The target is a thiol-disulfide isomerase from Paenibacillus beijingensis: MIKISDIQTFREKIGTEKPTVVVFKTEWCPDCRFIEPFIPELTELYKERFSFFQIDRDELPDLSEEYQIMGIPSFIVFKSGEEKSRYVNKLKKTRAEIEAFLDEASAICSKEAH

The starting binder is an antibody Fv, with its heavy and light chains each numbered sequentially: VH: QVQLQQSGPELVRPGASVKMSCKASGYNITYSLMHWVKQRPGQALEWIGMIYAARGIITLNQKFRGKATLNVDKSSNTAYMQLSSLTSEDSAVYYCARGSSGFSYWGQGTTLTVSS VL: DIQMTQSPASLSASVGETVTITCRASENIYLLLTWYQQKQGKSPQLLVYNTYRLGEGVPSRFSGSGSGTQFSLKINSLQPEDFGGYFCQHDYDYPYTFGGGTKLEVK

Computed backbone of the complex, before any changes:
Amino acid sequence: MIKISDIQTFREKIGTEKPTVVVFKTEWCPDCRFIEPFIPELTELYKERFSFFQIDRDELPDLSEEYQIMGIPSFIVFKSGEEKSRYVNKLKKTRAEIEAFLDEASAICSKEAH
Amino acid sequence: QVQLQQSGPELVRPGASVKMSCKASGYNITYSLMHWVKQRPGQALEWIGMIYAARGIITLNQKFRGKATLNVDKSSNTAYMQLSSLTSEDSAVYYCARGSSGFSYWGQGTTLTVSS
Amino acid sequence: DIQMTQSPASLSASVGETVTITCRASENIYLLLTWYQQKQGKSPQLLVYNTYRLGEGVPSRFSGSGSGTQFSLKINSLQPEDFGGYFCQHDYDYPYTFGGGTKLEVK
């Protein structure tokens, strides 16, 4: 998963017509480590529906404040620069829960194509 | 490239303290975990603890509470570990290591010899 | 503390053989298991993280497997540079702990 380290790149990557998932995380975060083993499989499973990027919440604090990132890891789905869905909380996130979120987000983004 | 350069070997007497350094290059130490690891011959490696400078978070293995003190100087991109009240049991090679899921980069090690 | 029990402690093999080293955790650590190689007098080197992920530049003859409490490192078609020490580590909960190591020696 490619890391975004500056705001200009972030604006460019979320501006595409193909939906983009941005994951906000930190190296310190135990719940972030918990999901890492299955993240690559998720990105491969959803590669036709989404582009995936990650952001260090502490490295880009103005961006994290703009989107009100209160818990990590957090998932936000964008399409054409607009936030379409988010999955934010402080609880551990299972693979099944993240897949359910991505399937719902994909449906939301597909309906808006019409 | 990412490199971790540790300070040189130390020979000290029991009861003394020692401070060793780990200078990071090729990345900003502020937003990464820095770990410290002890290795004695014939024994498993021991995780001493970690420091995350961006948030001031230090997590120590309880075995090393009162023994090890971890710090980071952000301006010099350097991590430090101080060991106090040294005994012969503290004689070991000490590594700094960077990583979150697995330690991807290790320093070359600092050999500490505590000898009367 | 989570204990990591590694076996075998020592293993002899010839170039071209395939070997497997195992690591057992005393508690469920899910997929949060890492393998390192350490040659005599050198720093450890990351081989595999998150059970099955190869570190940067690690040859594909190395592979990891397992989950929960039982994990394996497999080395296909041993090369001369593969002889040395191997150990596992978990990062599921504090303190992180390491296996006792396996010394892989040329037969």

All structures and changes in binding described here are computed predictions, unconfirmed by measurement.

The first design makes the light swaps Y30F, L31Y and D91K, and it is a poorer predicted binder than the start. Originally, light Tyr30 rests on target Phe34, light Leu31 rests on target Pro37, and light Asp91 holds target Arg33 through a salt bridge and a backbone hydrogen bond. The variant has no reliable pose, but lysine would plausibly turn attraction to that arginine into repulsion. The start remains the working design.

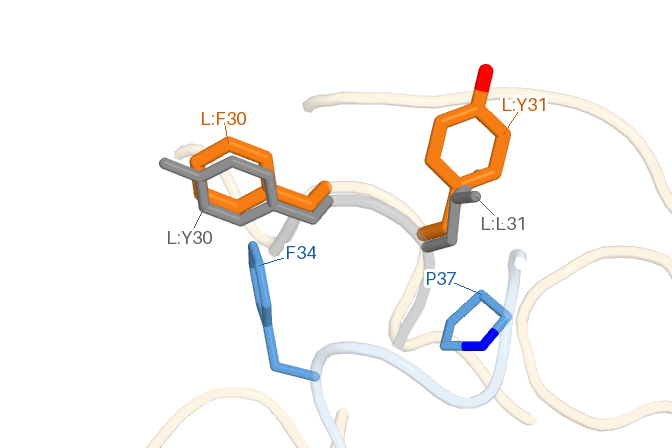
Light Y30F and L31Y are overlaid on the earlier pose near target Phe34 and Pro37, with old side chains gray, new ones orange and target residues blue. Each close-up shows one of several predicted models, with close polar atoms joined by dashes; only those that persist from model to model count as bonds in the text.

With heavy I57V and light Y30F and L31F, computed binding goes down. Heavy Ile57 lies against target Trp28, and valine offers that ring less surface, while phenylalanine at light 31 adds bulk beside target Pro37. Either could spoil the fit, though the new contacts cannot be modelled with confidence.

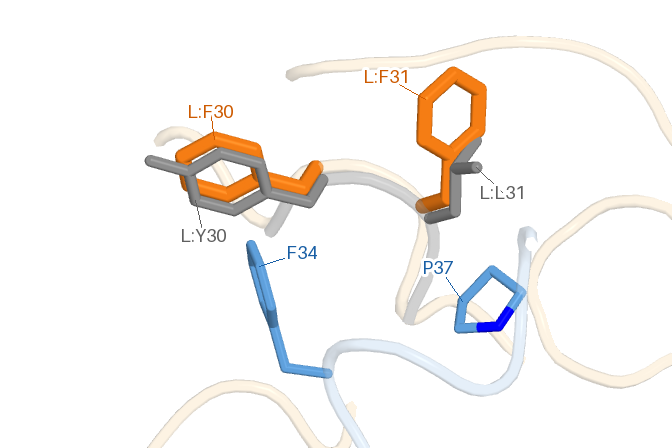
Light Y30F and L31F are laid onto the earlier pose beside target Phe34 and Pro37.

The light pair N50K and Y52Q is predicted to be harmful. Both original residues meet target Pro37: light Asn50 packs against it and light Tyr52 hydrogen-bonds to its backbone. Flexible lysine and glutamine may reproduce this geometry poorly, but their placement is uncertain.

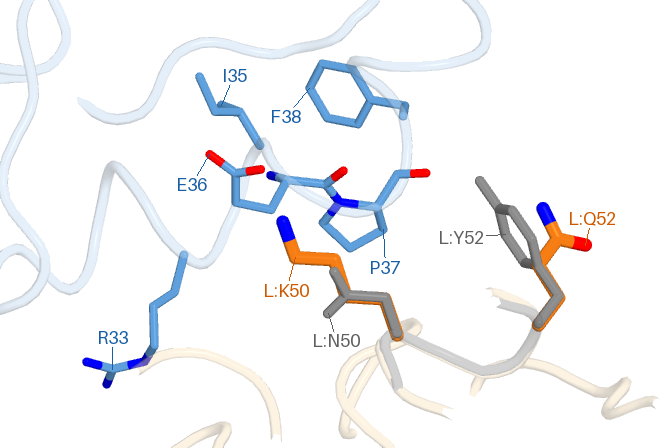
Light N50K and Y52Q are superimposed on the earlier pose near target Glu36, Pro37 and Phe38.

A design carrying heavy L33F and Y52K with light N50T is inferior by the score. Heavy Leu33 and Tyr52 both touch target Trp28, and the tyrosine also hydrogen-bonds to target Asp58. Lysine could pair with the acid but has no ring to offer the tryptophan. No dependable pose emerges, and the changes at heavy 33 or at light 50, beside target Pro37, may matter as much.

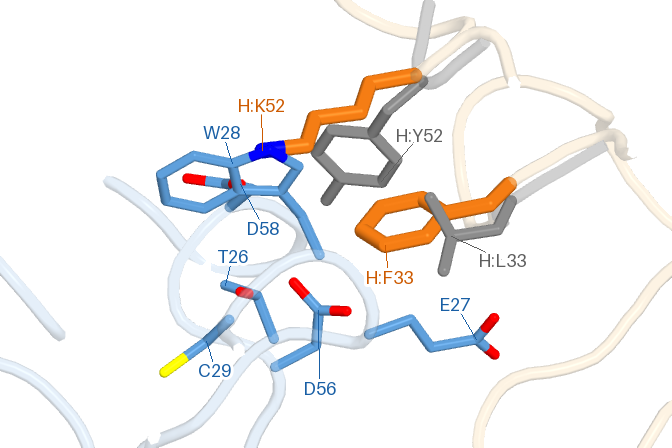
Heavy Y52K and L33F are placed on the earlier pose by target Glu27, Trp28 and Asp58.

Combining heavy L33K with light L32W and N50E gives a poorer predicted binder. Heavy Leu33 packs against target Glu27 and Trp28, while light Leu32 and Asn50 meet target Pro37. The swaps bring charges and a large ring into these packing sites, so crowding or burial of charge is a reasonable guess, without a trustworthy structure to check it.

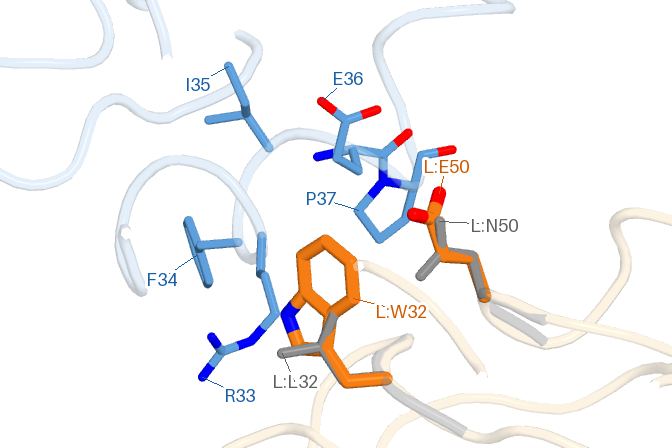
Light L32W and N50E are overlaid on the earlier pose near target Phe34, Glu36 and Pro37.

Heavy Y31D and L33M, together with light Y52I, send computed binding down. Heavy Tyr31 lies on target Asp58 and Glu59, where an aspartate would probably be repelled. Isoleucine at light 52 also lacks a hydroxyl to offer the backbone of target Pro37. How the variant sits is unresolved.

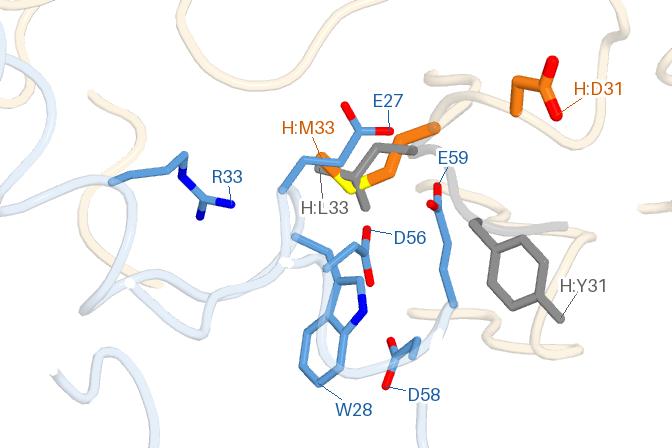
Heavy L33M and Y31D appear with target Glu27, Trp28, Asp58 and Glu59.

The next design joins heavy R55Y to light L32V and Y94F and is inferior by the score. Heavy Arg55 touches target Asp58 but lies near the like charge of target Arg57, so tyrosine would remove attraction as well as repulsion. Valine shortens light 32 beside target Pro37, whereas light Tyr94 only grazes target Pro30 and Arg33. With the new pose uncertain, the cause stays open.

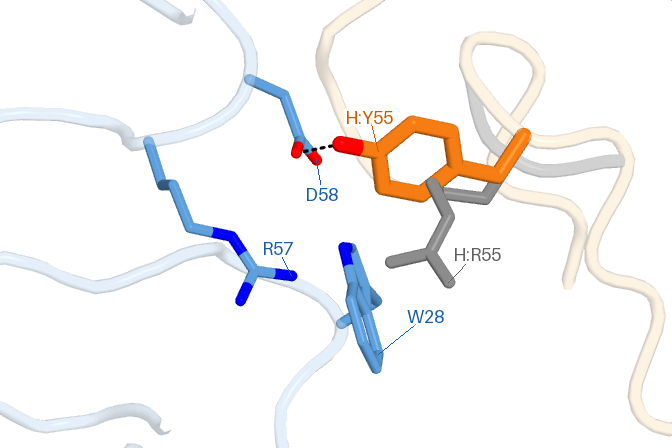
Heavy R55Y is shown beside target Trp28, Arg57 and Asp58.

Swapping in heavy L33M and Y52A with light Y96H is predicted to be harmful. Alanine strips heavy 52 of the ring against target Trp28 and the hydroxyl that bonds to target Asp58. Histidine may be too short to keep the hydrogen bond from light 96 to target Arg33. These are inferences, since the variant cannot be placed reliably, and the working design is still the start.

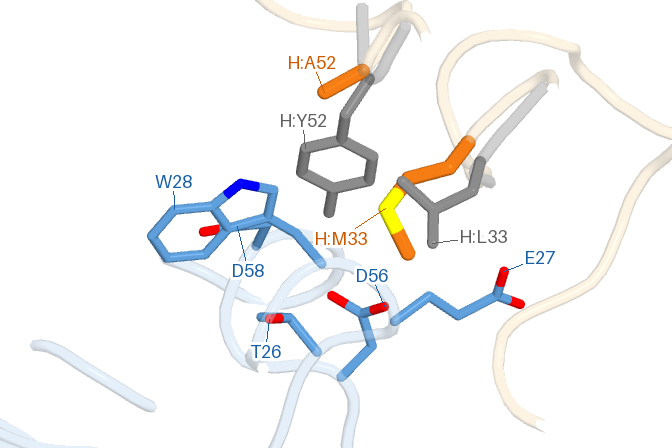
Heavy L33M and Y52A are laid onto the earlier pose near target Glu27, Trp28 and Asp58.

Heavy S100A with light R53S makes a better predicted binder. Heavy Ala100 still packs against target Glu27, although it gives up the serine's hydrogen bond to that residue's backbone. Light Ser53 loses the arginine's contact with target Pro40, and the backbone hydrogen bond between light Asp91 and target Arg33 also disappears. These losses do not explain the gain. Both swaps enter the working design.

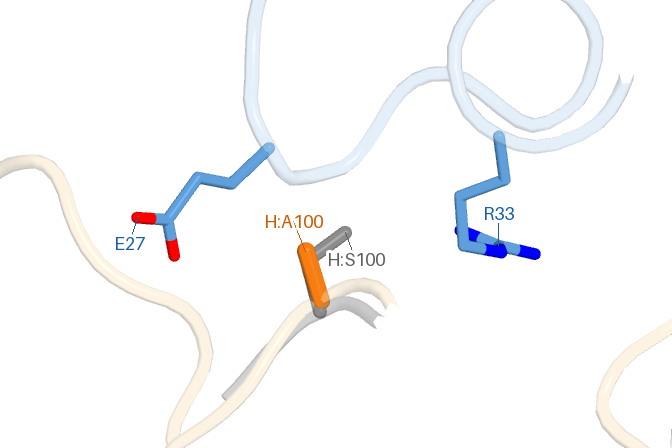
Heavy S100A is drawn with target Glu27 and Arg33.

On this background, heavy L33R and light D91W drive computed binding sharply down. Arginine puts a charge where heavy Leu33 packs against target Glu27 and Trp28. Light Asp91 now only brushes target Arg33, but tryptophan there may be too bulky. No credible pose is available to separate these effects, and both swaps are dropped.

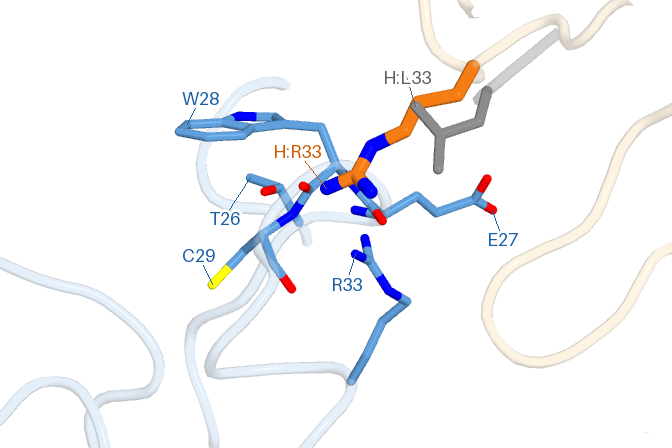
Heavy L33R is superimposed on the earlier pose among target Glu27, Trp28 and Arg33.

A design with heavy S32H and R55K plus light P95V is far superior by the score. Heavy Ser32 scarcely reaches target Glu27, whereas the larger histidine packs against it and forms a hydrogen bond. Heavy Lys55 keeps the salt bridge to target Asp58 that arginine makes in the working design, without the close approach to target Arg57. Light 95 has no stable target contact before or after, though replacing proline may let its loop adjust.

Elsewhere, light Asp93 gains a backbone hydrogen bond to target Arg33, heavy Ala100 packs against the same arginine, and light Tyr94 settles on target Trp28. No single swap can be credited, and all three join the working design.

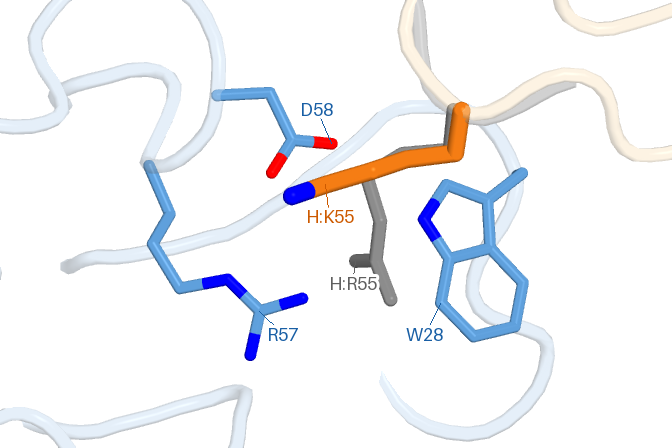
Heavy R55K appears alongside target Trp28, Arg57 and Asp58.

Adding heavy G99D and light L31E yields a much poorer predicted binder. Heavy Gly99 hardly contacts target Glu27, while the aspartate forms a salt bridge with target Arg33, and light Glu31 still touches target Pro37. However, heavy Ala100 loses its packing on target Glu27 and Arg33, and light Asp93 loses its bond to that arginine. The new bridge, even with added contacts from light Leu32, Asp91 and Tyr94, apparently cannot repay these losses or the cost of a charge against proline. Neither swap is kept.

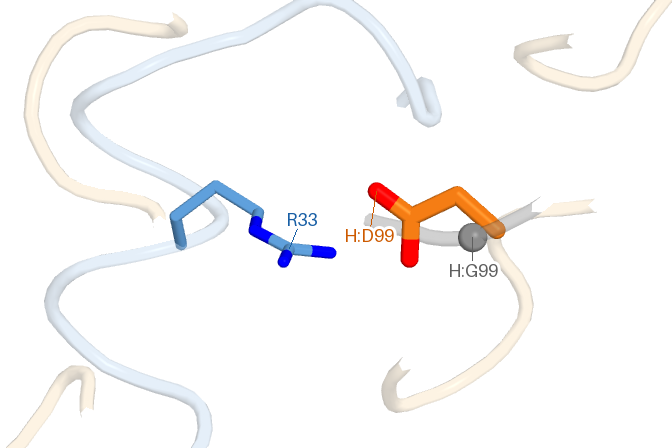
Heavy G99D is shown with target Arg33.

Heavy Y31N paired with light Y92D is predicted to be very harmful. The smaller heavy Asn31 reaches target Glu59 but no longer target Asp58, which also loses its packing with heavy Tyr52. Light Asp92 gives up a faint contact with target Lys92. Despite some new contacts, light Leu32 leaves target Phe34, light Asp93 loses its bond to target Arg33, and heavy Lys55 nears target Arg57. One or both tyrosines may therefore help position their neighbours.

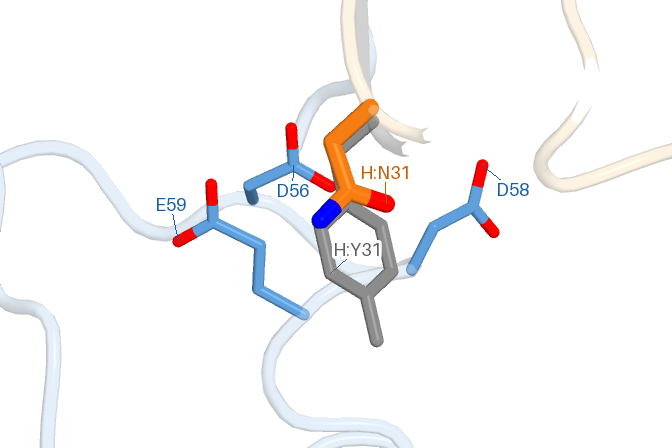
Heavy Y31N is drawn near target Asp56, Asp58 and Glu59.

With heavy L33F and light L31H and Y94L, computed binding goes down steeply. In the working design, heavy Leu33 and light Tyr94 both contact target Trp28, the tyrosine also covers target Pro30, and light Leu31 meets target Pro37. The variant's pose is unreliable, but the result suggests that these sites depend on side-chain shape.

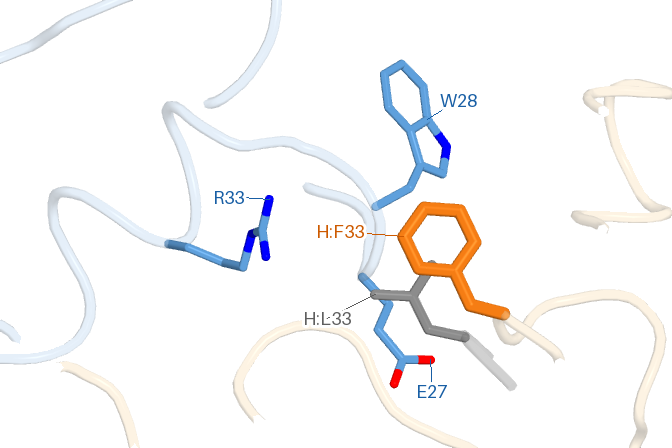
Heavy L33F appears with target Glu27, Trp28 and Arg33.

The light swaps Y30F and L31I give a design that is inferior by the score. Light Phe30 still lies on target Phe34, and light Ile31 on target Pro37. Nearby, however, light Asn50 loses contact with target Glu36, and light Asp91 trades its salt bridge to target Arg33 for simple packing. Even conservative swaps seem able to disturb neighbouring interactions, and the working design stays unchanged.

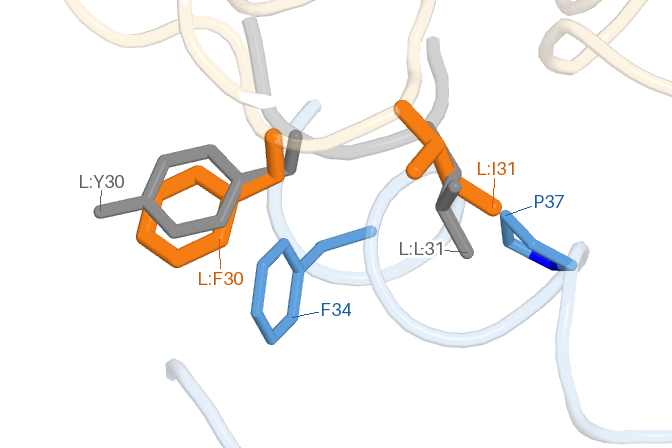
Light Y30F and L31I are shown against target Phe34 and Pro37.

Heavy Y31D and I57Y with light Y96E produce a far poorer predicted binder. Aspartate at heavy 31 again faces the acidic target Asp58 and Glu59, and tyrosine at heavy 57 may crowd target Trp28. Glutamate could pair with target Arg33 but lacks the ring of light Tyr96, which both packs against and hydrogen-bonds to it. Without a firm pose, these explanations remain tentative.

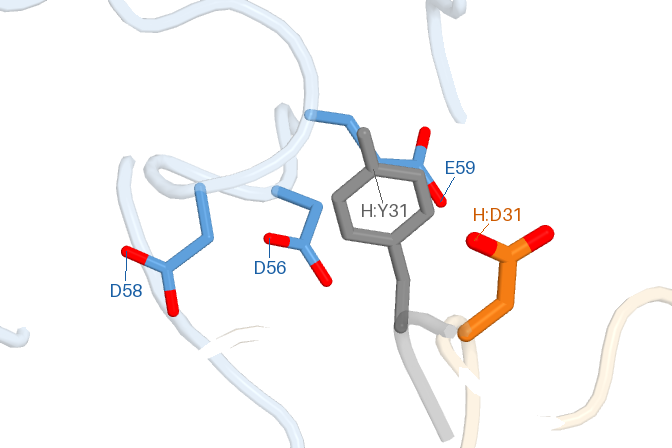
Heavy Y31D is displayed beside target Asp56, Asp58 and Glu59.

The best design overall carries heavy S32H, R55K and S100A with light R53S and P95V. It is a far better predicted binder than the start and has a confidently modelled interface: VH: QVQLQQSGPELVRPGASVKMSCKASGYNITYHLMHWVKQRPGQALEWIGMIYAAKGIITLNQKFRGKATLNVDKSSNTAYMQLSSLTSEDSAVYYCARGASGFSYWGQGTTLTVSS VL: DIQMTQSPASLSASVGETVTITCRASENIYLLLTWYQQKQGKSPQLLVYNTYSLGEGVPSRFSGSGSGTQFSLKINSLQPEDFGGYFCQHDYDYVYTFGGGTKLEVK

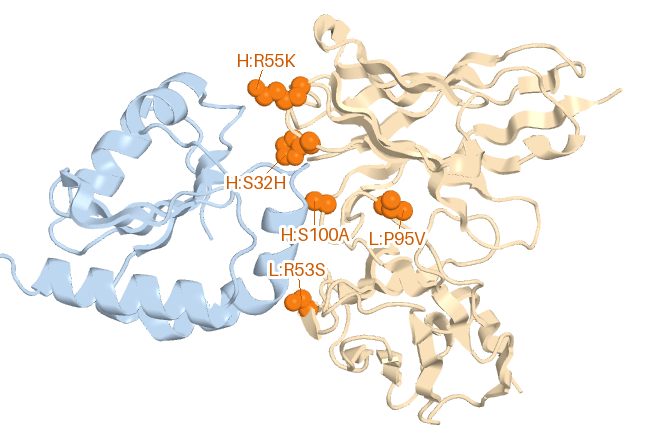
The whole final complex shows the target in pale blue and the binder in pale orange, with side chains that differ from the start as orange spheres.

The predictions favor a binder that covers the target's exposed rings with well-fitted hydrophobic side chains. Heavy Leu33, Tyr52 and Ile57 and light Tyr94 surround target Trp28, while light Tyr30, Leu31 and Leu32 cover target Phe34 and Pro37.

At the target's acidic residues, they favor packing combined with polar partners: histidine at heavy 32 and a small alanine at heavy 100 for target Glu27, and tyrosines at heavy 31 and 52 with lysine at heavy 55 for the patch formed by target Asp58 and Glu59. Target Arg33 is best served by the acid of light Asp91, a backbone hydrogen bond from light Asp93, and the ring and hydroxyl of light Tyr96.

The predictions disfavor designs that replace heavy Leu33 or light Leu31, shrink the contacting tyrosines, remove the acid at light 91, or add charge at packing sites. Because every swap is tested in company, these preferences apply most securely to the combinations tried.